Q: What is the target, and where does the binder sit on it?

A: The target is a PB1 domain-containing protein from swallowtail butterflies (Papilionidae), possibly just one domain of it. The site comprises an exposed strand, the end of a neighbouring helix and nearby loops.

Q: Here is the target sequence: MPTQLVQDNHANDVRVKTVYSGDVMITYIKHNITLEEFTQEMIAICRFLPDQVFTMKWVDEEGDPCTISTQLELDEALRLYELNRDSELTVHGKCYYY

And here is the starting design, a 90-residue minibinder: SLFRYLAAMREGARLVEDLRRFVRENLGLRMKNPEVSVERGRPLVTFRVRAKDADRVLRALHREFGSKYLVILNEKEGGEIEVRPLRRPQ

A model of the two together, with the target as the first chain:
């Protein structure tokens, strides 16, 4: 069994599956993405207004939603993605202002 | 304003041509039904590829254009790809 994928610089990017409002959108992010960058991408993907309150949650290996609201939480999601050798990170957005 | 709208449409048209050339020359694929629109003064480009080619196109476009543009694949649209400018952090 292969113990490592053959990769170039961008082959290590994380495939993100964003689920929001009945849509499924696929993008790629860097492993070292900051929370601010990640948040701006989610706003663009989900088309939130700039001052909308929303939450982001990723889905762990047991199917449970886990909040992404701090850099530490984002880093943990990405660490587990790598540890579990996942093919994608599933993220759900939810607009709190309706 | 009209000036910002026209500037965004010009940027979008140029982006369509850059995307078309890249997809043809590097992937050997045809971009279908490209459309340019303007959202909040910025260009928005959408186009289609065959569903079986979509992830390959997404990865390649992210690699080549990802420093300036967010590239999004909409799975529910059978291979629709959206390209829009990245927002800068405040």
């Amino acid at each position: 069994m292969p113990t490592q994928l053959v990769q170039d610089n961008h082959a290590n990017d994380v495939r993100v599956k964003t689920v929001y409002s009945g849509d499924v959108m696929i993008t790629y992010i860097k492993h070292n993405i900051t929370l601010e960058e990640f948040t701006q991408e989610m706003i663009a993907i989900c088309r939130f207004l700039p001052d909308q309150v929303f939450t982001m949650k990723w889905v762990d290996e047991e199917g449970d939603p886990c909040t992404i609201s701090t850099q530490l939480e984002l880093d943990e999601a990405l660490r587990l993605y790598e540890l579990n050798r996942d093919s994608e990170l599933t993220v759900h957005g939810k607009c709190y202002y309706y | 304003s009209l000036f910002r709208y026209l500037a965004a449409m010009r940027e979008g048209a140029r982006l369509v041509e850059d995307l078309r050339r890249f997809v043809r020359e590097n992937l050997g694929l045809r971009m279908k039904n490209p459309e340019v629109s303007v959202e909040r003064g910025r260009p928005l480009v959408t186009f289609r590829v065959r569903a079986k080619d979509a992830d390959r196109v997404l990865r390649a476009l992210h690699r080549e254009f990802g420093s300036k543009y967010l590239v999004i694949l909409n799975e529910k649209e059978g291979g629709e790809i959206e390209v829009r400018p990245l927002r800068r952090p405040q």

How are edits to this binder judged?

A: Each step is compared with the parent sequence, meaning the best design so far. All structures and outcomes come from computer predictions of the interface, not from measurements.

Q: The first step changes histidine 62 to valine and valine 71 to leucine. What happens?

A: His62, in the binder's second helix, hydrogen bonds to target Asp13 and rests against target Tyr28; Val71, in the third strand, grazes target Ile26 and Thr27. Predicted affinity is about the same, so the parent sequence stays. Val62 keeps the Tyr28 contact without the hydrogen bond, and Leu71 remains peripheral. Binder Glu75 also loses its salt bridge to target Arg15, suggesting that neither polar link is essential.

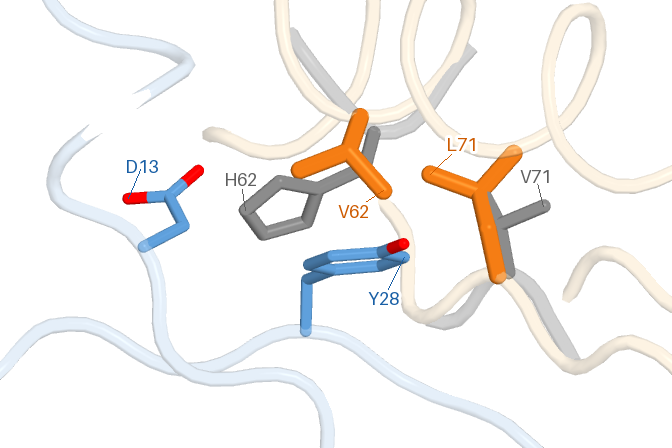
Histidine 62 to valine and valine 71 to leucine near target Asp13 and Tyr28, with old side chains gray, new ones orange and target residues blue. Only one of the repeated predictions is pictured each time, with dashes for its possible hydrogen bonds; only those that persist from model to model count as bonds in the text.

Q: What about glutamate 39 to isoleucine with lysine 76 to alanine?

A: Glu39, in the first strand, forms a salt bridge with target Arg47, while Lys76, in the third, hydrogen bonds to the backbone of target Gly22. The result is a predicted loss. Ile39 has no lasting contact and Ala76 only brushes target Val24. Neither can supply the old polar interaction, and either could be responsible.

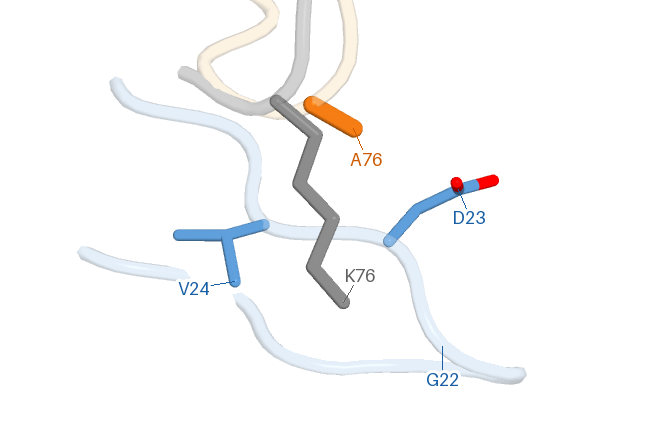
Lysine 76 to alanine, beside target Gly22, Asp23 and Val24.

Q: And arginine 63 to serine with leucine 73 to lysine?

A: Arg63, in the second helix, touches target His10. Leu73 lies against target Ile26 and pairs with it backbone to backbone. These edits are expected to reduce affinity. Both new residues keep those contacts, but Lys73 brings a positive charge near target Arg15, so repulsion may contribute.

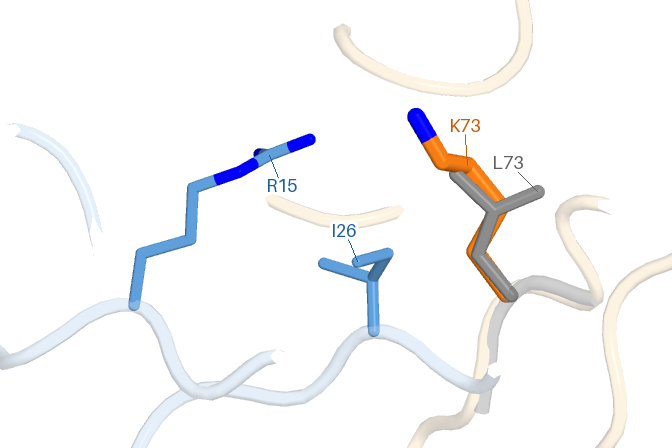
Leucine 73 to lysine, with target Arg15 and Ile26.

Q: How do leucine 73 to aspartate and lysine 76 to arginine fare?

A: These third-strand positions contact target Ile26 and Gly22, respectively. The pair is predicted to destabilize the complex. Their hydrogen bonds survive, but Asp73 gives up the side-chain contact with Ile26. A charge beside that hydrophobic residue may be costly, although Arg76 cannot be excluded.

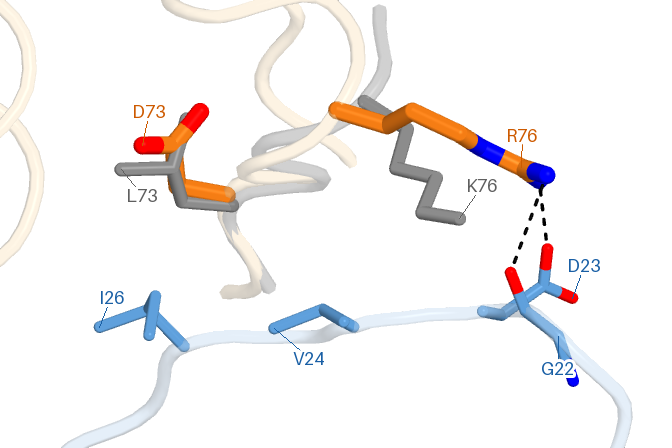
Leucine 73 to aspartate and lysine 76 to arginine, along target Gly22, Asp23, Val24 and Ile26.

Q: What follows from arginine 40 to lysine, isoleucine 72 to lysine and lysine 76 to leucine?

A: Loop residue Arg40 skims target Phe48 and Leu49, Ile72 nestles among target Met25, Thr27 and Ile45, and Lys76 bonds to target Gly22. Together they give a predicted loss. Lys40 makes no regular contact, and Leu76 meets target Asp23 and Val24. Lys72 adds a hydrogen bond to the backbone of Ile45, but puts a charge in a largely hydrophobic patch near target Arg47, a plausible penalty.

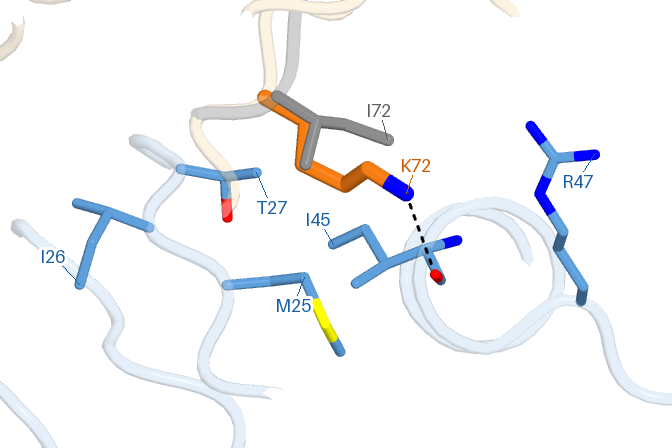
Isoleucine 72 to lysine, among target Met25, Thr27, Ile45 and Arg47.

Q: What does leucine 73 to alanine do alone?

A: Leu73 meets target Ile26 through both backbone and side chain. Modelled affinity is essentially unchanged, and the edit is not kept. Ala73 retains only the backbone hydrogen bond, which suggests that strand pairing matters more here than side-chain bulk.

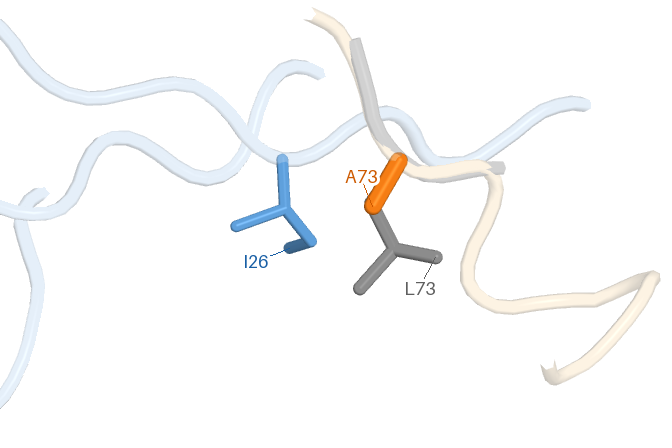
Leucine 73 to alanine, opposite target Ile26.

Q: What about leucine 58 to tyrosine with arginine 63 to glutamate?

A: From the second helix, Leu58 presses against target Ile26 and Tyr28, and Arg63 touches target His10. The predicted loss is large. The binder can no longer be placed reliably, so its new contacts are unknown. Tyrosine may be too bulky for this spot, but the two edits cannot be separated.

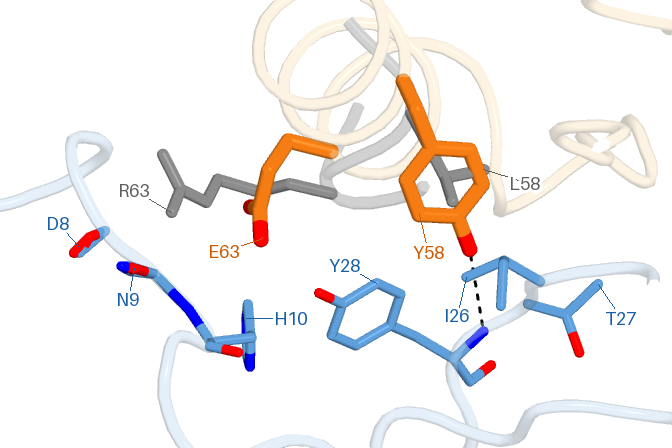
Leucine 58 to tyrosine and arginine 63 to glutamate, with target Asp8, His10, Ile26 and Tyr28.

Q: And aspartate 55 to tyrosine with leucine 70 to asparagine?

A: Asp55, in the second helix, makes a salt bridge to target Arg15 and a hydrogen bond to target Tyr28. Leu70, in the third strand, leans on target Glu41. This step is expected to reduce affinity sharply. Tyr55 lies against target Arg15 and Ile26 without those polar bonds, and Asn70 hardly reaches the target helix. Lost charge pairing and looser packing may both count.

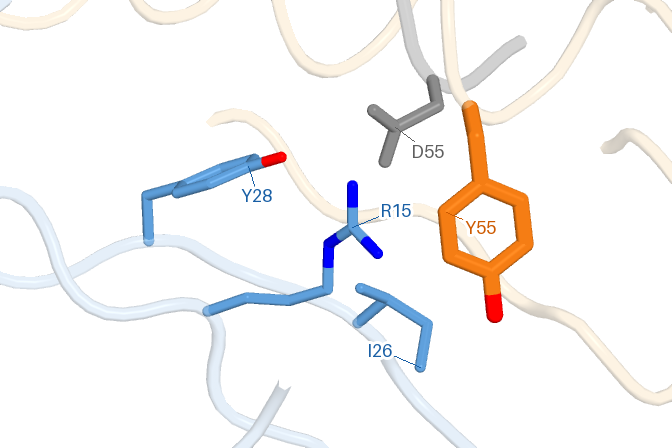
Aspartate 55 to tyrosine, near target Arg15, Ile26 and Tyr28.

Q: How about arginine 40 to asparagine and glutamate 75 to aspartate?

A: Arg40 grazes target Phe48 and Leu49. Glu75 bridges to target Arg15, touches target Val24 and Ile26, and pairs with the Val24 backbone. The prediction hardly moves, so the parent sequence stands. Asn40 has no consistent partner, while Asp75 keeps everything except the salt bridge, which again looks dispensable.

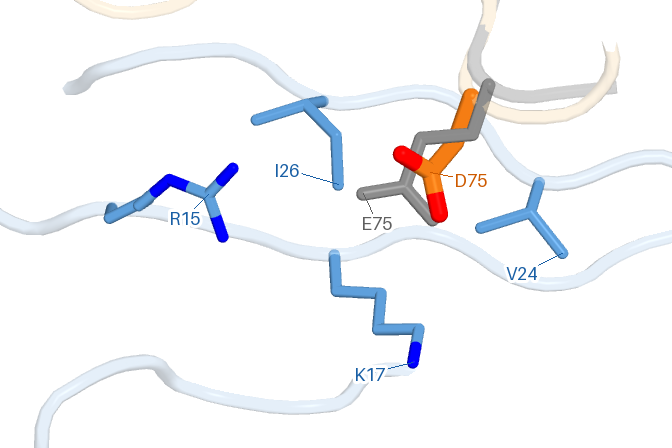
Glutamate 75 to aspartate, with target Arg15, Lys17, Val24 and Ile26.

Q: What comes of arginine 59 to valine, isoleucine 72 to histidine and glutamate 82 to aspartate?

A: Arg59, in the second helix, touches target Tyr28; Ile72 covers target Met25, Thr27 and Ile45; and Glu82, in the fourth strand, pairs with target Arg47. The combination is predicted to destabilize the complex greatly. All three keep their partners, though binder Glu39, Asp55 and Glu75 lose polar links. The contacts do not single out a cause, but histidine, like lysine, may be too polar for position 72.

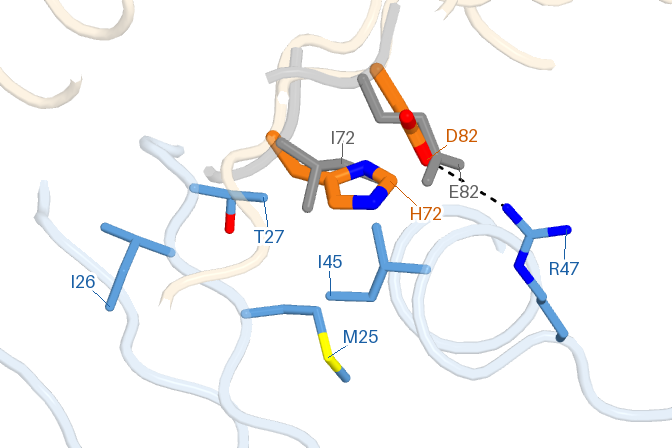
Isoleucine 72 to histidine and glutamate 82 to aspartate, near target Met25, Thr27, Ile45 and Arg47.

Q: What does serine 67 to aspartate do?

A: Ser67, late in the second helix, has no persistent contact with the target. The edit brings a predicted gain and enters the parent sequence. Asp67 hydrogen bonds to target His10, and binder His62 now bonds to it too. A carboxylate is a good hydrogen-bond acceptor, and probably helps secure this target loop against the helix.

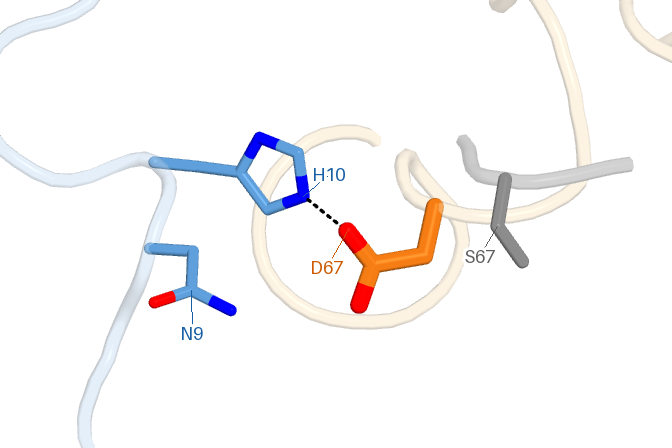
Serine 67 to aspartate, beside target Asn9 and His10.

Q: And leucine 61 to valine with asparagine 74 to glutamine?

A: Leu61, in the second helix, has no regular target partner, and Asn74, in the third strand, only brushes target Asp23, Val24 and Met25. The pair is expected to enhance affinity, and both are carried forward. Gln74 settles against Met25, perhaps thanks to its extra length. Val61 stays off the interface, though it could help indirectly.

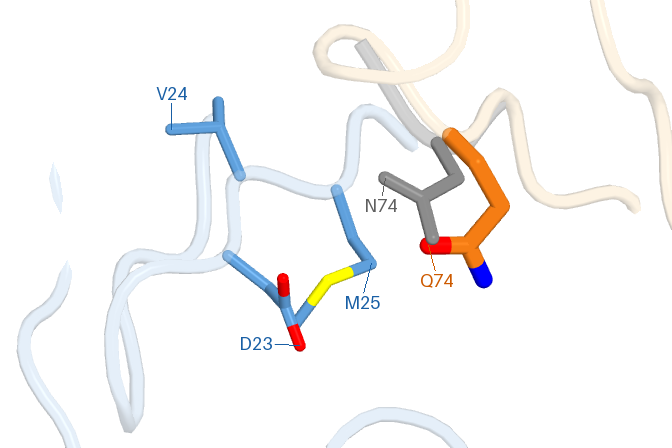
Asparagine 74 to glutamine, alongside target Asp23, Val24 and Met25.

Q: What about lysine 76 to glutamate, arginine 87 to glutamate and proline 89 to tyrosine?

A: In this parent sequence, Lys76 forms a salt bridge with target Asp23. Near the binder's tail, Arg87 touches target Gln40 and Pro89 touches target Glu37. A predicted loss follows. Glu87 keeps its contact, Tyr89 loses its own, and Glu76 faces Asp23 with a matching charge. Turning attraction into repulsion is a likely contributor.

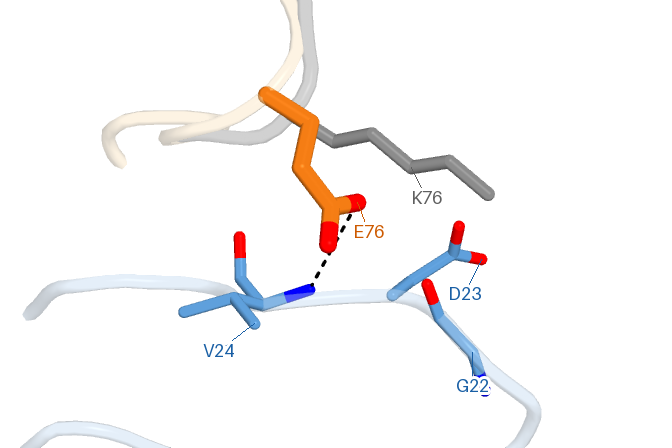
Lysine 76 to glutamate, near target Gly22, Asp23 and Val24.

Q: How do leucine 58 to arginine, aspartate 67 to glutamate and glutamine 74 to methionine fare?

A: Leu58 sits against target Ile26 and Tyr28, Asp67 bonds to target His10, and Gln74 contacts target Met25. Affinity is expected to fall steeply. The binder shifts, with Arg58 meeting target Thr27 and Met74 touching target Asp23 and Met25. Binder Glu67 and His62 make no bond to His10. Both large losses involving position 58 fit a need for a compact hydrophobic residue, though neither isolates it.

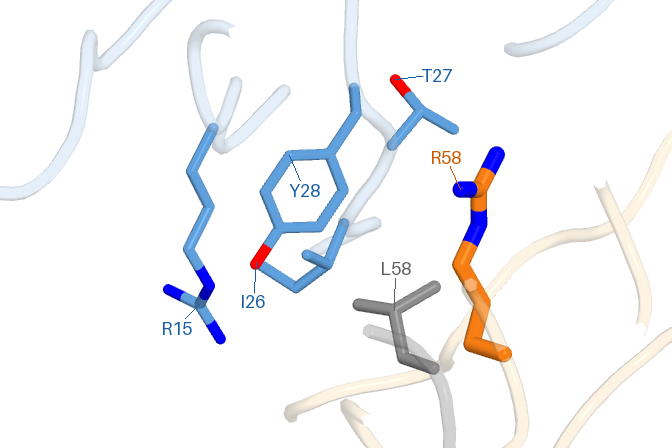
Leucine 58 to arginine, with target Arg15, Ile26, Thr27 and Tyr28.

Q: What happens with arginine 10 to alanine, arginine 42 to leucine and isoleucine 81 to alanine?

A: They lie in the binder's first helix, second strand and fourth strand, none in sustained contact with the target. The edits are predicted to stabilize the complex, and all join the parent sequence. The new residues also stay off the interface. Elsewhere, binder Arg40 gains a hydrogen bond to the backbone of target Phe48, and binder Gln74 one to target Asp23, while binder Glu75 releases target Val24. The fold may adjust subtly, but direct contacts do not explain the gain.

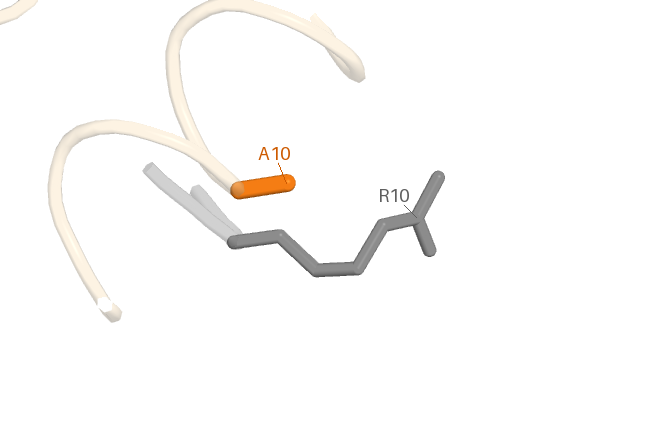
Arginine 10 to alanine, with no target residue close enough to draw.

Q: And leucine 73 to isoleucine?

A: Leu73 still pairs with target Ile26 and rests against it. This edit is expected to reduce affinity and is dropped. Ile73 keeps only the backbone bond, and links from binder Gln74 to target Asp23 and from binder Arg88 to target Glu41 disappear. Alanine sheds the same side-chain contact without a predicted cost in an earlier parent sequence, so isoleucine's branching near the backbone may be the trouble.

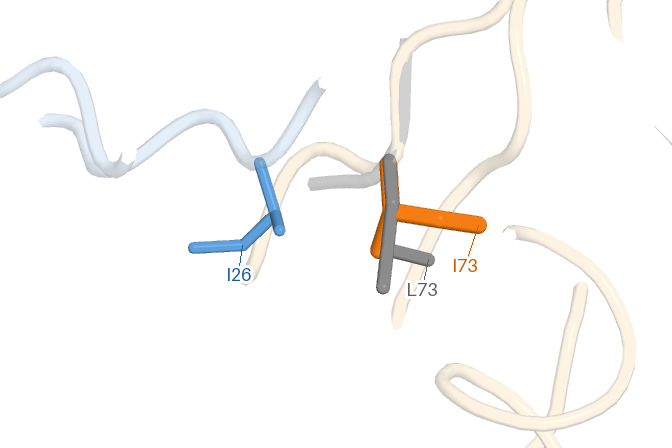
Leucine 73 to isoleucine, opposite target Ile26.

Q: Which design comes out best overall?

A: It combines serine 67 to aspartate, leucine 61 to valine, asparagine 74 to glutamine, arginine 10 to alanine, arginine 42 to leucine and isoleucine 81 to alanine, for a large predicted gain over the start and a confidently modelled interface.

Its sequence is: SLFRYLAAMAEGARLVEDLRRFVRENLGLRMKNPEVSVERGLPLVTFRVRAKDADRVLRAVHREFGDKYLVILQEKEGGEAEVRPLRRPQ

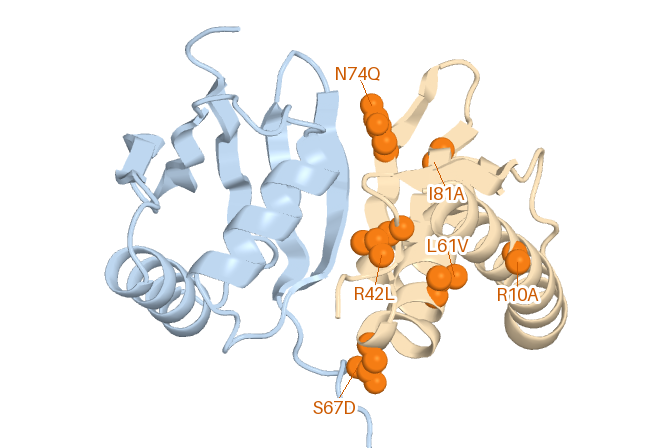
The whole final complex, with the target pale blue, the binder pale orange and side chains that differ from the start as orange spheres.

Q: What does this target want from a binder?

A: The predictions favor a strand paired with target Ile26 through the backbone of binder position 73, where leucine or alanine serves. Around it they favor hydrophobic side chains: Leu58 against target Ile26 and Tyr28, and Ile72 against target Met25, Thr27 and Ile45. Polar residues complete the site, with Asp67 bonding to target His10, Asp55 to target Arg15, Glu39 to target Arg47, and Gln74 reaching target Asp23 and Met25. Of these, Asp67 has the clearest support, since the others change only alongside further edits.

The predictions disfavor isoleucine at binder position 73 and, judging from combined edits, a charge there, bulky or charged residues at 58, polar ones at 72, removing the acid at 55, and placing an acid at 76 beside target Asp23.